# Designing a minibinder for an Aquimarina AraC family transcriptional regulator

Target sequence: MTDDKAKSILSSFFELEKAYFYKDINCNLYNTAKRLNTNQAYLSRIVNEYLHMSFREYINKLRIQYLLKIYHDDHKLKYYTVKAIGQELGFKSTNTFRKAFKEYAKTEFSNYKKTSLLLDQQ

Starting binder: MSLAEALEAGAVTAGGVALYFIMRALRVLSNNNRQIEALEIILEGFELTEKQKEYLREFIEKAKKRPPTEEEKEALLREMLQ

Predicted complex (target, then binder):
Amino acid sequence: MTDDKAKSILSSFFELEKAYFYKDINCNLYNTAKRLNTNQAYLSRIVNEYLHMSFREYINKLRIQYLLKIYHDDHKLKYYTVKAIGQELGFKSTNTFRKAFKEYAKTEFSNYKKTSLLLDQQ
Amino acid sequence: MSLAEALEAGAVTAGGVALYFIMRALRVLSNNNRQIEALEIILEGFELTEKQKEYLREFIEKAKKRPPTEEEKEALLREMLQ
């Protein structure tokens, strides 16, 4: 059934998520649909219907969530350039990283770093 | 509350990261003036709703006159979730 097929694809998609597939710079709708044995149009519809956002928005969300989860625990990340952080997360450009960060975190990454540093100095 | 928990709490609102930093400022910083400084940075640098800005501004104004009570700190955190 179409609903059963959609749920199976979505389950496989979440397994890729657990393996951090979203950190790959080549993580896009085309390559992900191929890995899931489906097509771009169908995968796009599944993501919109069940996750309520576009594929790109969801991947960017996962990338930023990952950064926020590890930023406070990995002391070396505070010395990384913005470019290096964006590349580690799989963003094609620093500008795309900054836009995704602000969209998700509601602050500029520079301000996030400054605020985090202020609170860590105590 | 962890950053992950704050993010989940704010998943549908603008402010999950801001809420986390407000909580840390109020719990970690022992000096009232340092708390005010951190809260002003958060107010200026985060995209908050107008209602969230109003609550935070009122809290900061009161804190400048006297150290806030623990009840006032908890009320701020509760209002920021809304």
């Amino acid at each position: 059934m179409t609903d059963d097929k959609a749920k199976s694809i979505l389950s496989s998609f979440f397994e890729l998520e657990k393996a951090y597939f979203y950190k790959d710079i080549n993580c896009n709708l085309y390559n992900t649909a191929k890995r899931l044995n489906t097509n771009q149009a169908y995968l796009s519809r599944i993501v919109n219907e069940y996750l309520h956002m576009s594929f790109r928005e969801y991947i960017n969300k996962l990338r930023i969530q990952y950064l926020l989860k590890i930023y406070h625990d990995d002391h070396k990340l505070k010395y990384y350039t913005v470019k290096a952080i964006g590349q580690e997360l799989g963003f094609k450009s620093t500008n795309t990283f900054r836009k995704a960060f602000k969209e998700y975190a509601k602050t500029e990454f520079s301000n996030y770093k400054k605020t985090s540093l202020l609170l860590d100095q105590q | 509350m962890s950053l992950a928990e704050a993010l989940e709490a704010g998943a549908v609102t603008a402010g999950g990261v801001a809420l986390y930093f407000i909580m840390r400022a109020l719990r970690v910083l022992s000096n009232n003036n340092r708390q005010i400084e951190a809260l002003e940075i958060i107010l200026e640098g985060f995209e908050l709703t107008e209602k969230q800005k109003e609550y935070l501004r009122e809290f900061i104004e009161k804190a400048k006159k006297r150290p806030p009570t623990e009840e006032e700190k908890e009320a701020l955190l509760r209002e920021m979730l809304q």

All structures and binding outcomes here are computed predictions, not experimental measurements.

## Candidate 1

What does R24G/F46W do to the starting binder?

It is predicted to weaken binding, so the starting design remains the template. Binder Trp46 extends the old contact with target Thr107 to Asn111 and Tyr112. Glycine, however, gives up binder Arg24's salt bridge to target Asp120 and hydrogen bond to the Leu119 backbone, losses that may outweigh the larger ring.

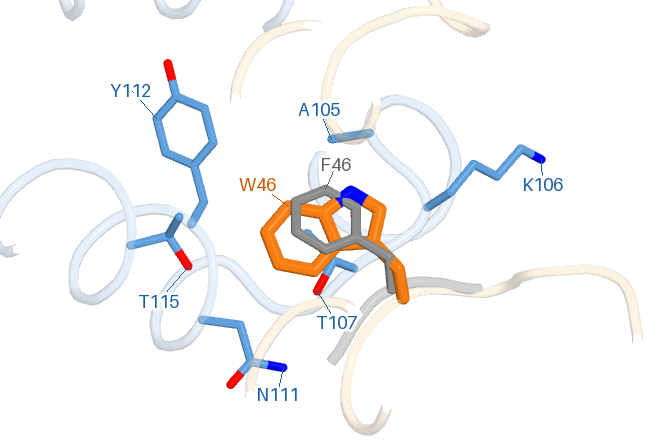
F46W near target Thr107, Asn111 and Tyr112, with the old side chain gray, the new one orange and target residues blue. In every panel, a dashed line is a polar contact in that particular model; the discussion ignores those that don't recur across predictions.

## Candidate 2

How does T13V/L29I fare?

The pair is predicted to be advantageous and enters the template. Neither binder position touches the target steadily, before or after, so the contacts do not explain the gain.

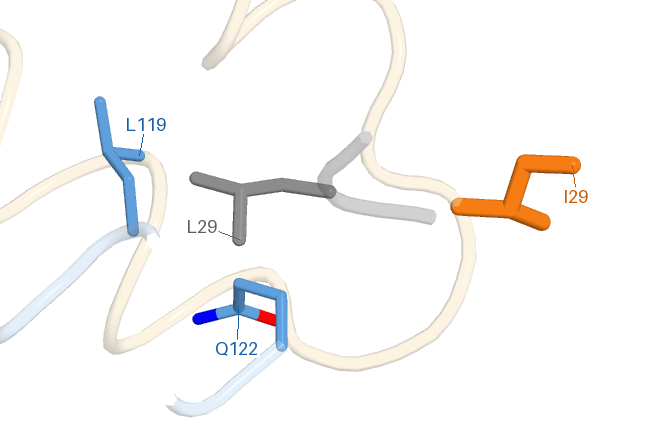
L29I beside target Leu119 and Gln122.

## Candidate 3

What follows from F21Q/V28K/E37R?

Binding is predicted to strengthen, and all three changes are kept. Binder Gln21 still lies against target Tyr112 but hydrogen-bonds to Thr115 and Ser116, whose hydroxyls plausibly suit an amide better than a phenyl ring. Binder position 28 trades contact with target Gln122 for a backbone hydrogen bond with Asp120, while position 37 stays against target Leu118. The pose also shifts, costing binder Arg24 its earlier polar contacts, so no single change can be credited.

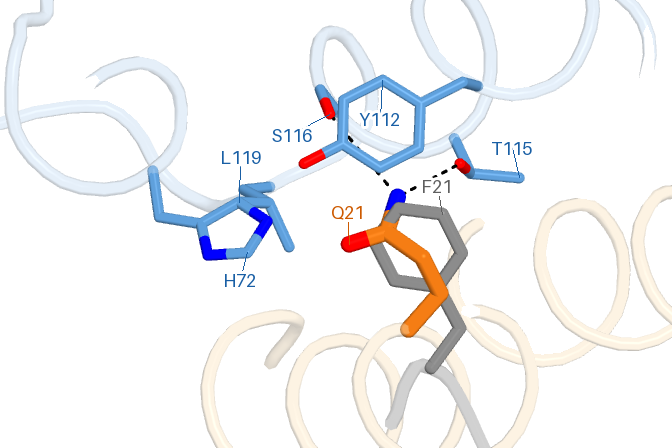
F21Q among target Tyr112, Thr115 and Ser116.

## Candidate 4

What is the effect of I29T/S30E?

These loop changes are predicted to be tolerated, without clear benefit, and the template stands. Binder Ile29's contacts with target Leu118 and Leu119 disappear, as do binder Ser30's hydrogen bonds to target Asp120. A restored salt bridge from binder Arg24 to that aspartate may help compensate.

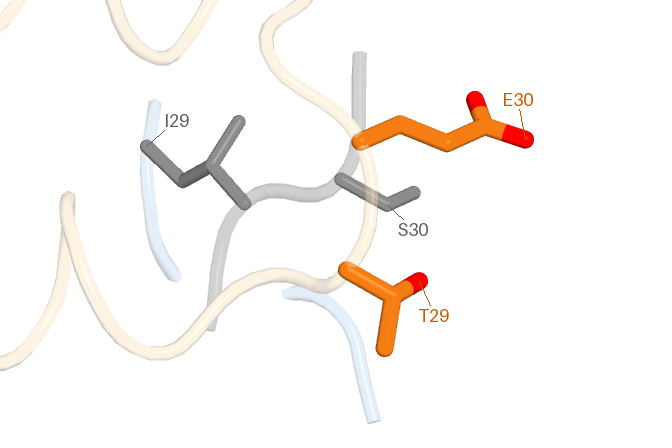
I29T/S30E with the old binder laid onto the new pose and no target residue near enough to draw.

## Candidate 5

How does V12S/I29L/Q35M compare with the template?

It is predicted to be damaging and is set aside. Binder Val12 touched target Leu68 and Lys69 and hydrogen-bonded through its backbone to Tyr104; serine keeps none of this. In the shifted pose, binder Leu29 retains target Leu119 but loses Leu118, and position 35 still has no steady partner. Reduced nonpolar contact may contribute.

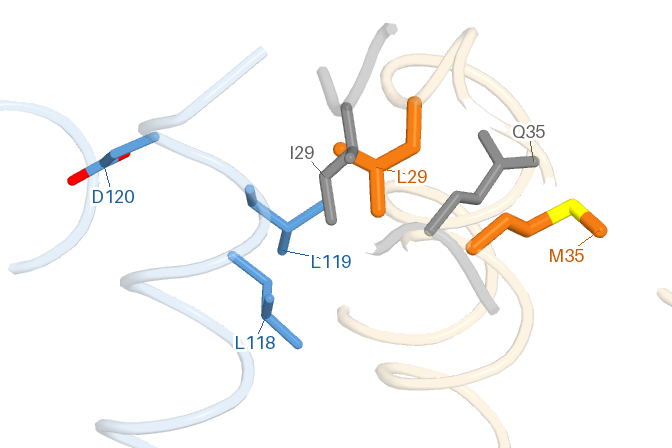
I29L/Q35M with target Leu118, Leu119 and Asp120.

## Candidate 6

What happens with Q21N/F46T?

Binding is predicted to weaken sharply, leaving the template unchanged. The binder cannot be placed reliably, so its new contacts are unknown. Asparagine may be too short to reproduce binder Gln21's hydrogen bonds to target Thr115 and Ser116, and threonine lacks the ring that binder Phe46 laid against target Thr107 and Asn111.

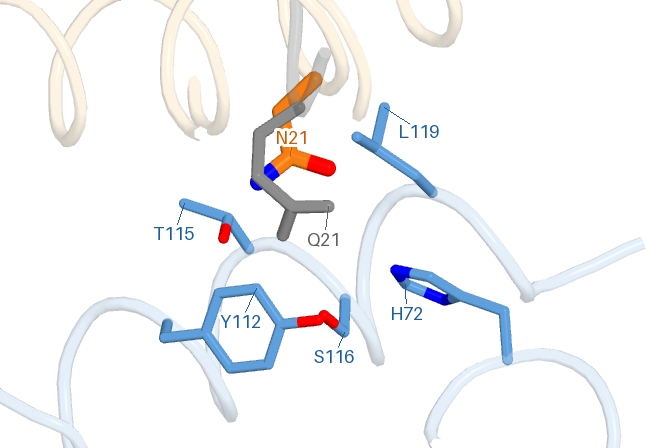
Q21N near target Tyr112, Thr115 and Ser116.

## Candidate 7

Does A25V/I29V alter the prediction?

It is predicted to strengthen binding and becomes the template. Binder Val25 only grazes target Leu119, as alanine did, while binder Val29 keeps that leucine and releases target Leu118. Elsewhere, binder Gln21 settles against target Thr115 and binder Phe46 against target Tyr112, so the benefit may be indirect.

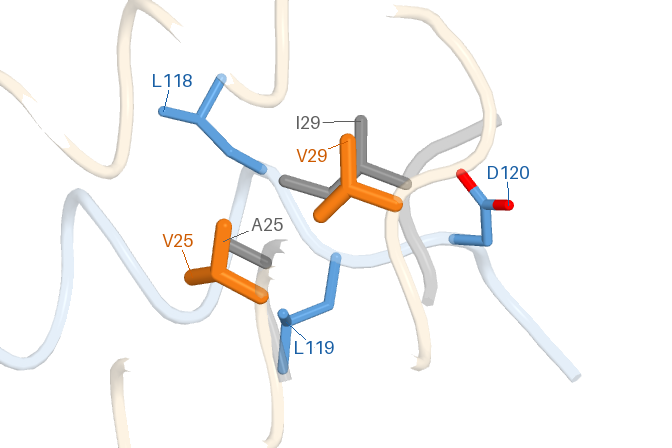
A25V/I29V beside target Leu118, Leu119 and Asp120.

## Candidate 8

What comes of R24Q/A38H?

The pair is predicted to be severely damaging and is dropped. Binder Arg24 touches and hydrogen-bonds to target His72 in the template; glutamine keeps only the contact with Leu119. Binder His38 meets target Leu118 as alanine did, but its bulk may disturb the fit, since binder Gln21 loses its hydrogen bond to the target Tyr112 backbone.

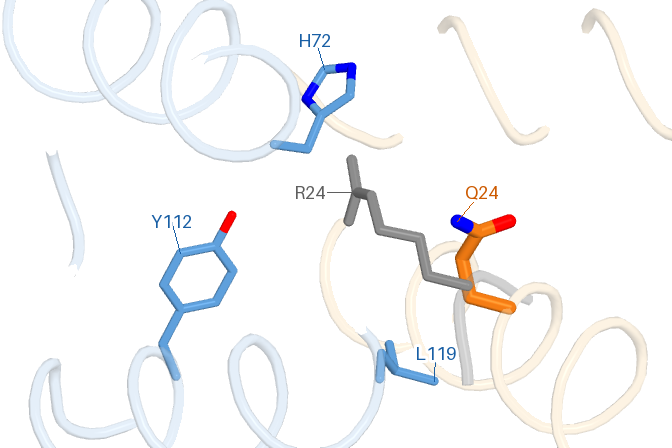
R24Q with target His72, Tyr112 and Leu119.

## Candidate 9

How does the binder respond to L3R/R24P?

Its binding is predicted to weaken greatly, so the template stays. Binder Arg3 reaches target Phe14, Leu51 and Tyr58, where leucine had no steady partner. Binder Pro24 still touches target His72 and Leu119 but loses the hydrogen bond. Proline may also distort the first helix, where Gln21 loses its bond to target Ser116.

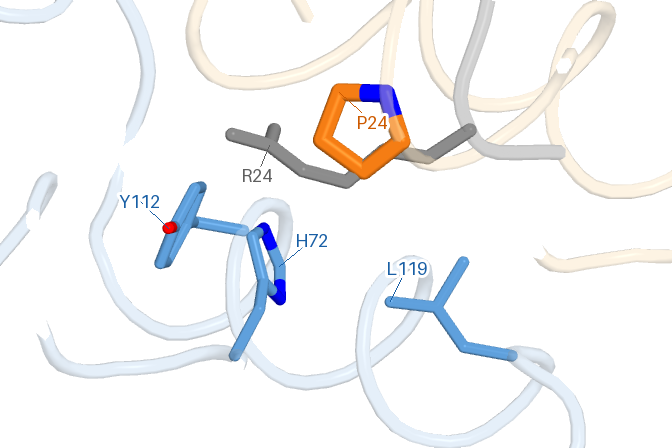
R24P near target His72, Tyr112 and Leu119.

## Candidate 10

Where does R24H/A38T lead?

Both changes are discarded, as together they are predicted to be very damaging. Binder His24 keeps target Leu119 but loses His72, perhaps for lack of arginine's reach. Binder Thr38 retains target Leu118, yet its branched side chain may crowd a space that suited alanine.

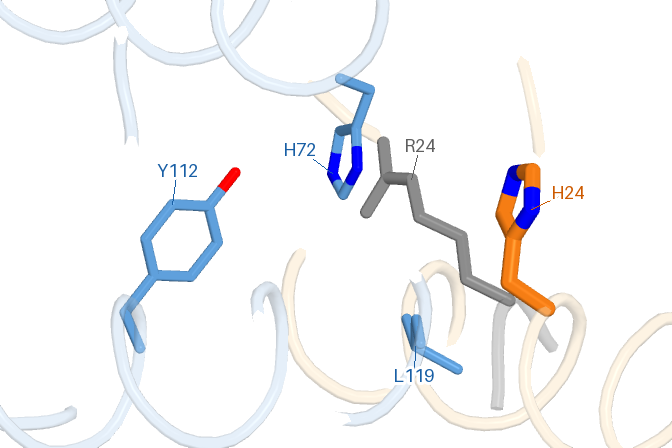
R24H beside target His72, Tyr112 and Leu119.

## Candidate 11

What should be expected of V17A/G45Q?

It is predicted to weaken binding severely and is not adopted. No dependable pose emerges, leaving only the old contacts as clues. Alanine may underfill binder Val17's place against target Ala105 and Tyr112. A side chain at binder position 45 may obstruct the close approach that let glycine's backbone hydrogen-bond to target Thr107.

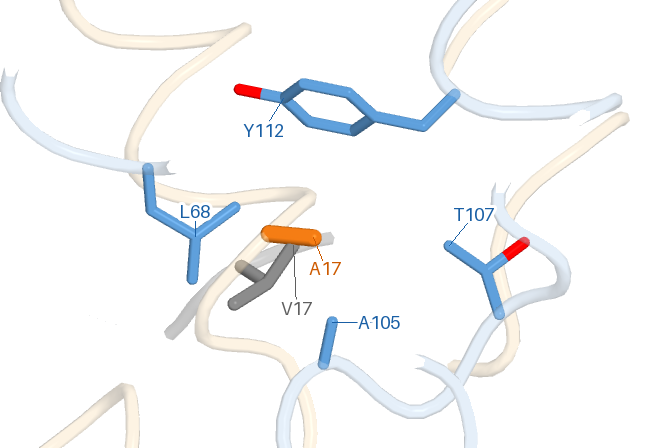
V17A among target Leu68, Ala105, Thr107 and Tyr112.

## Candidate 12

How does A9S/V12G/V29I turn out?

The combination is predicted to be damaging, and the template holds. Binder Ile29 regains target Leu118, while binder positions 9 and 12 lack steady contacts in both designs. Serine and glycine may loosen the first helix: the pose shifts, and binder Lys28 lets go of target Leu119 and Asp120.

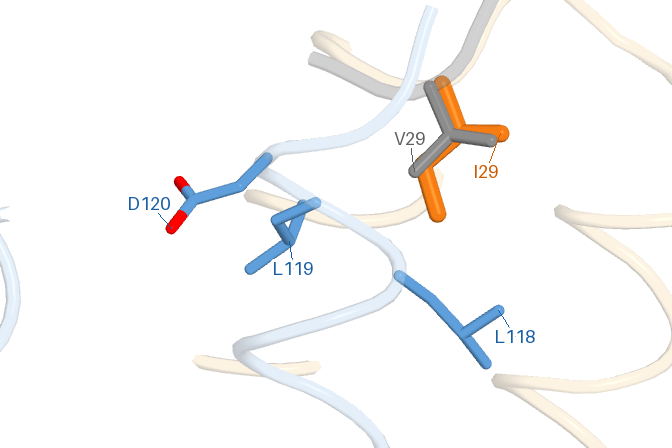
V29I with target Leu118, Leu119 and Asp120.

## Candidate 13

What does A38V/I41W do?

Much weaker binding is predicted, so neither change is kept. Binder Ile41 rested against target Asn111, Lys114 and Thr115; tryptophan meets Lys114 and Leu118 instead. Binder Val38 stays on target Leu118. Enlarging two residues a helical turn apart may force the accompanying shift in pose.

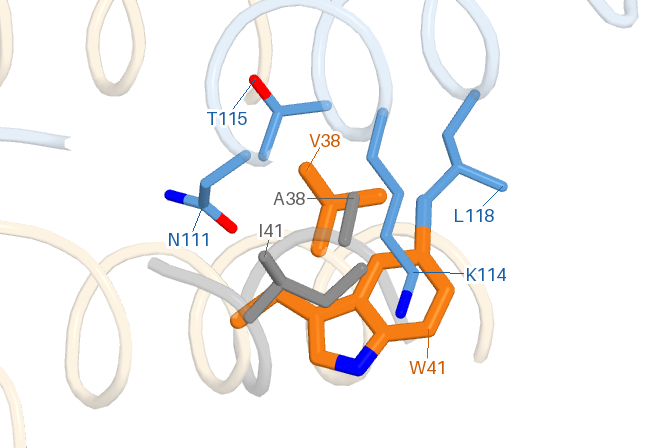
A38V/I41W near target Asn111, Lys114, Thr115 and Leu118.

## Candidate 14

What results from R24F/K28R/R34W?

This set is predicted to be highly damaging and is left behind. Binder Phe24 touches target His72 without arginine's hydrogen bond, and binder Arg28 loses the backbone bond with target Asp120. Binder Trp34 moves to target Gln121 and Gln122, abandoning the Asp120 salt bridge and the bond to Leu118's backbone. Aromatic contact seems a poor substitute for these polar links.

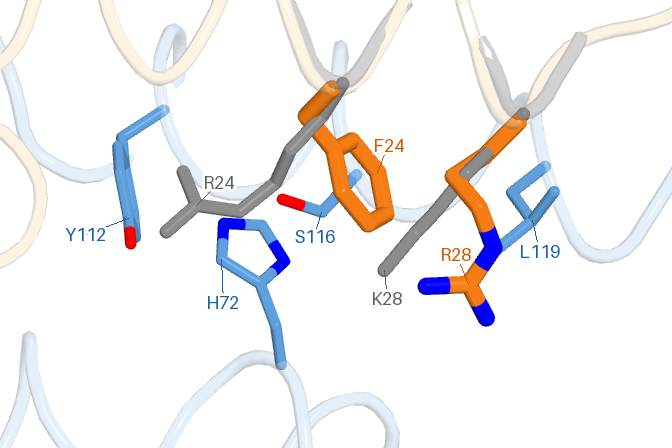
R24F/K28R with target His72, Tyr112, Ser116 and Leu119.

## Candidate 15

How does G10N/R37T affect binding?

It is predicted to be tolerated, roughly matching the template without replacing it. Binder position 10 has no steady partner either way. Binder Thr37 only brushes target Leu118, where arginine made fuller contact, suggesting that this contact matters little.

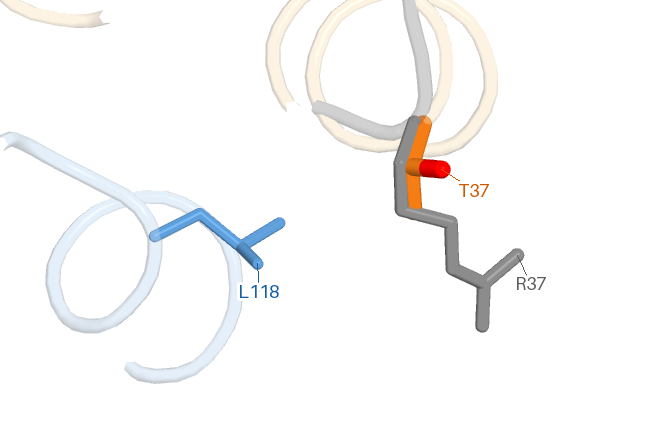
R37T beside target Leu118.

## Candidate 16

What is the outcome of M1I/A38L?

The pair is predicted to weaken binding markedly and is dropped. Binder position 1 makes no steady contact before or after, while binder Leu38 still meets target Leu118. Binder Gln21 and Lys28 lose contacts, as in every earlier candidate that enlarged Ala38. Crowding there is a likely cause, though the change is not isolated.

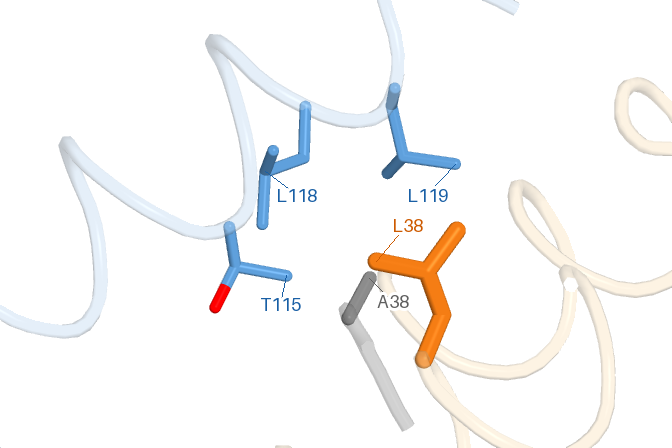
A38L near target Thr115, Leu118 and Leu119.

## Candidate 17

How does R34W/A38T perform?

It is predicted to be strongly damaging, and the template is retained. Binder Trp34 touches target Leu118 but loses arginine's hydrogen bond there and its salt bridge to Asp120. Binder Thr38 adds contact with target Thr115 while binder Gln21 loses its snug fit against that residue, again suggesting crowding.

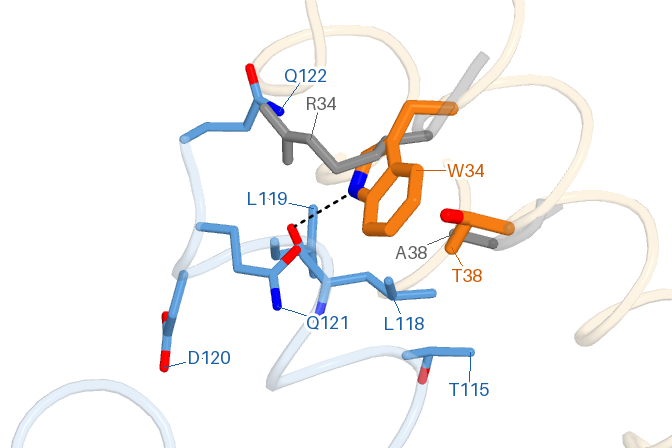
R34W/A38T with target Thr115, Leu118 and Asp120.

## The best design and what the target wants

Candidate 7 is the best overall, with predicted binding far better than the starting design's. It carries T13V/F21Q/A25V/V28K/L29V/E37R.

Final binder: MSLAEALEAGAVVAGGVALYQIMRVLRKVSNNNRQIRALEIILEGFELTEKQKEYLREFIEKAKKRPPTEEEKEALLREMLQ

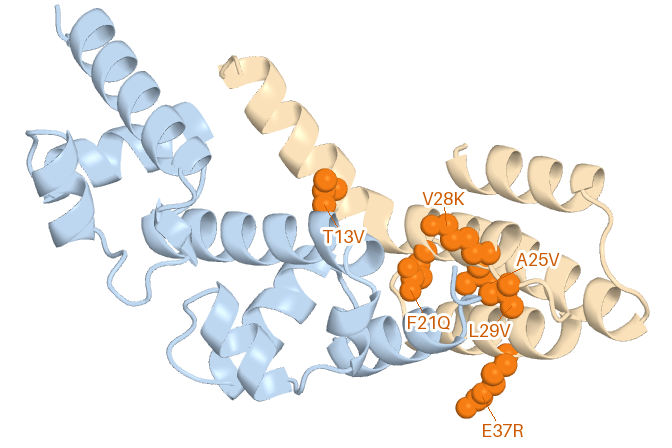
The final complex, with the target pale blue, the binder pale orange and side chains that differ from the start as orange spheres.

The predictions favor polar binder side chains with enough reach: Gln21 for target Thr115, Ser116 and the Tyr112 backbone, Arg24 for target His72, and Arg34 for target Asp120 and the Leu118 backbone. Around these, they favor nonpolar contact from binder Val17 to target Ala105 and Tyr112, binder Ile41 and Ile42 to target Thr115, and binder Phe46 to target Thr107, Asn111 and Tyr112. Small residues appear preferable at binder Ala38 and Gly45, while binder positions 29, 30 and 37 allow some variation.

Because the changes come in groups, these preferences are inferences. The predictions favor avoiding extra bulk at binder positions 38, 41 and 45, shorter side chains at 17 and 21, replacement of Arg24 or Arg34, and new glycine or proline in the first helix.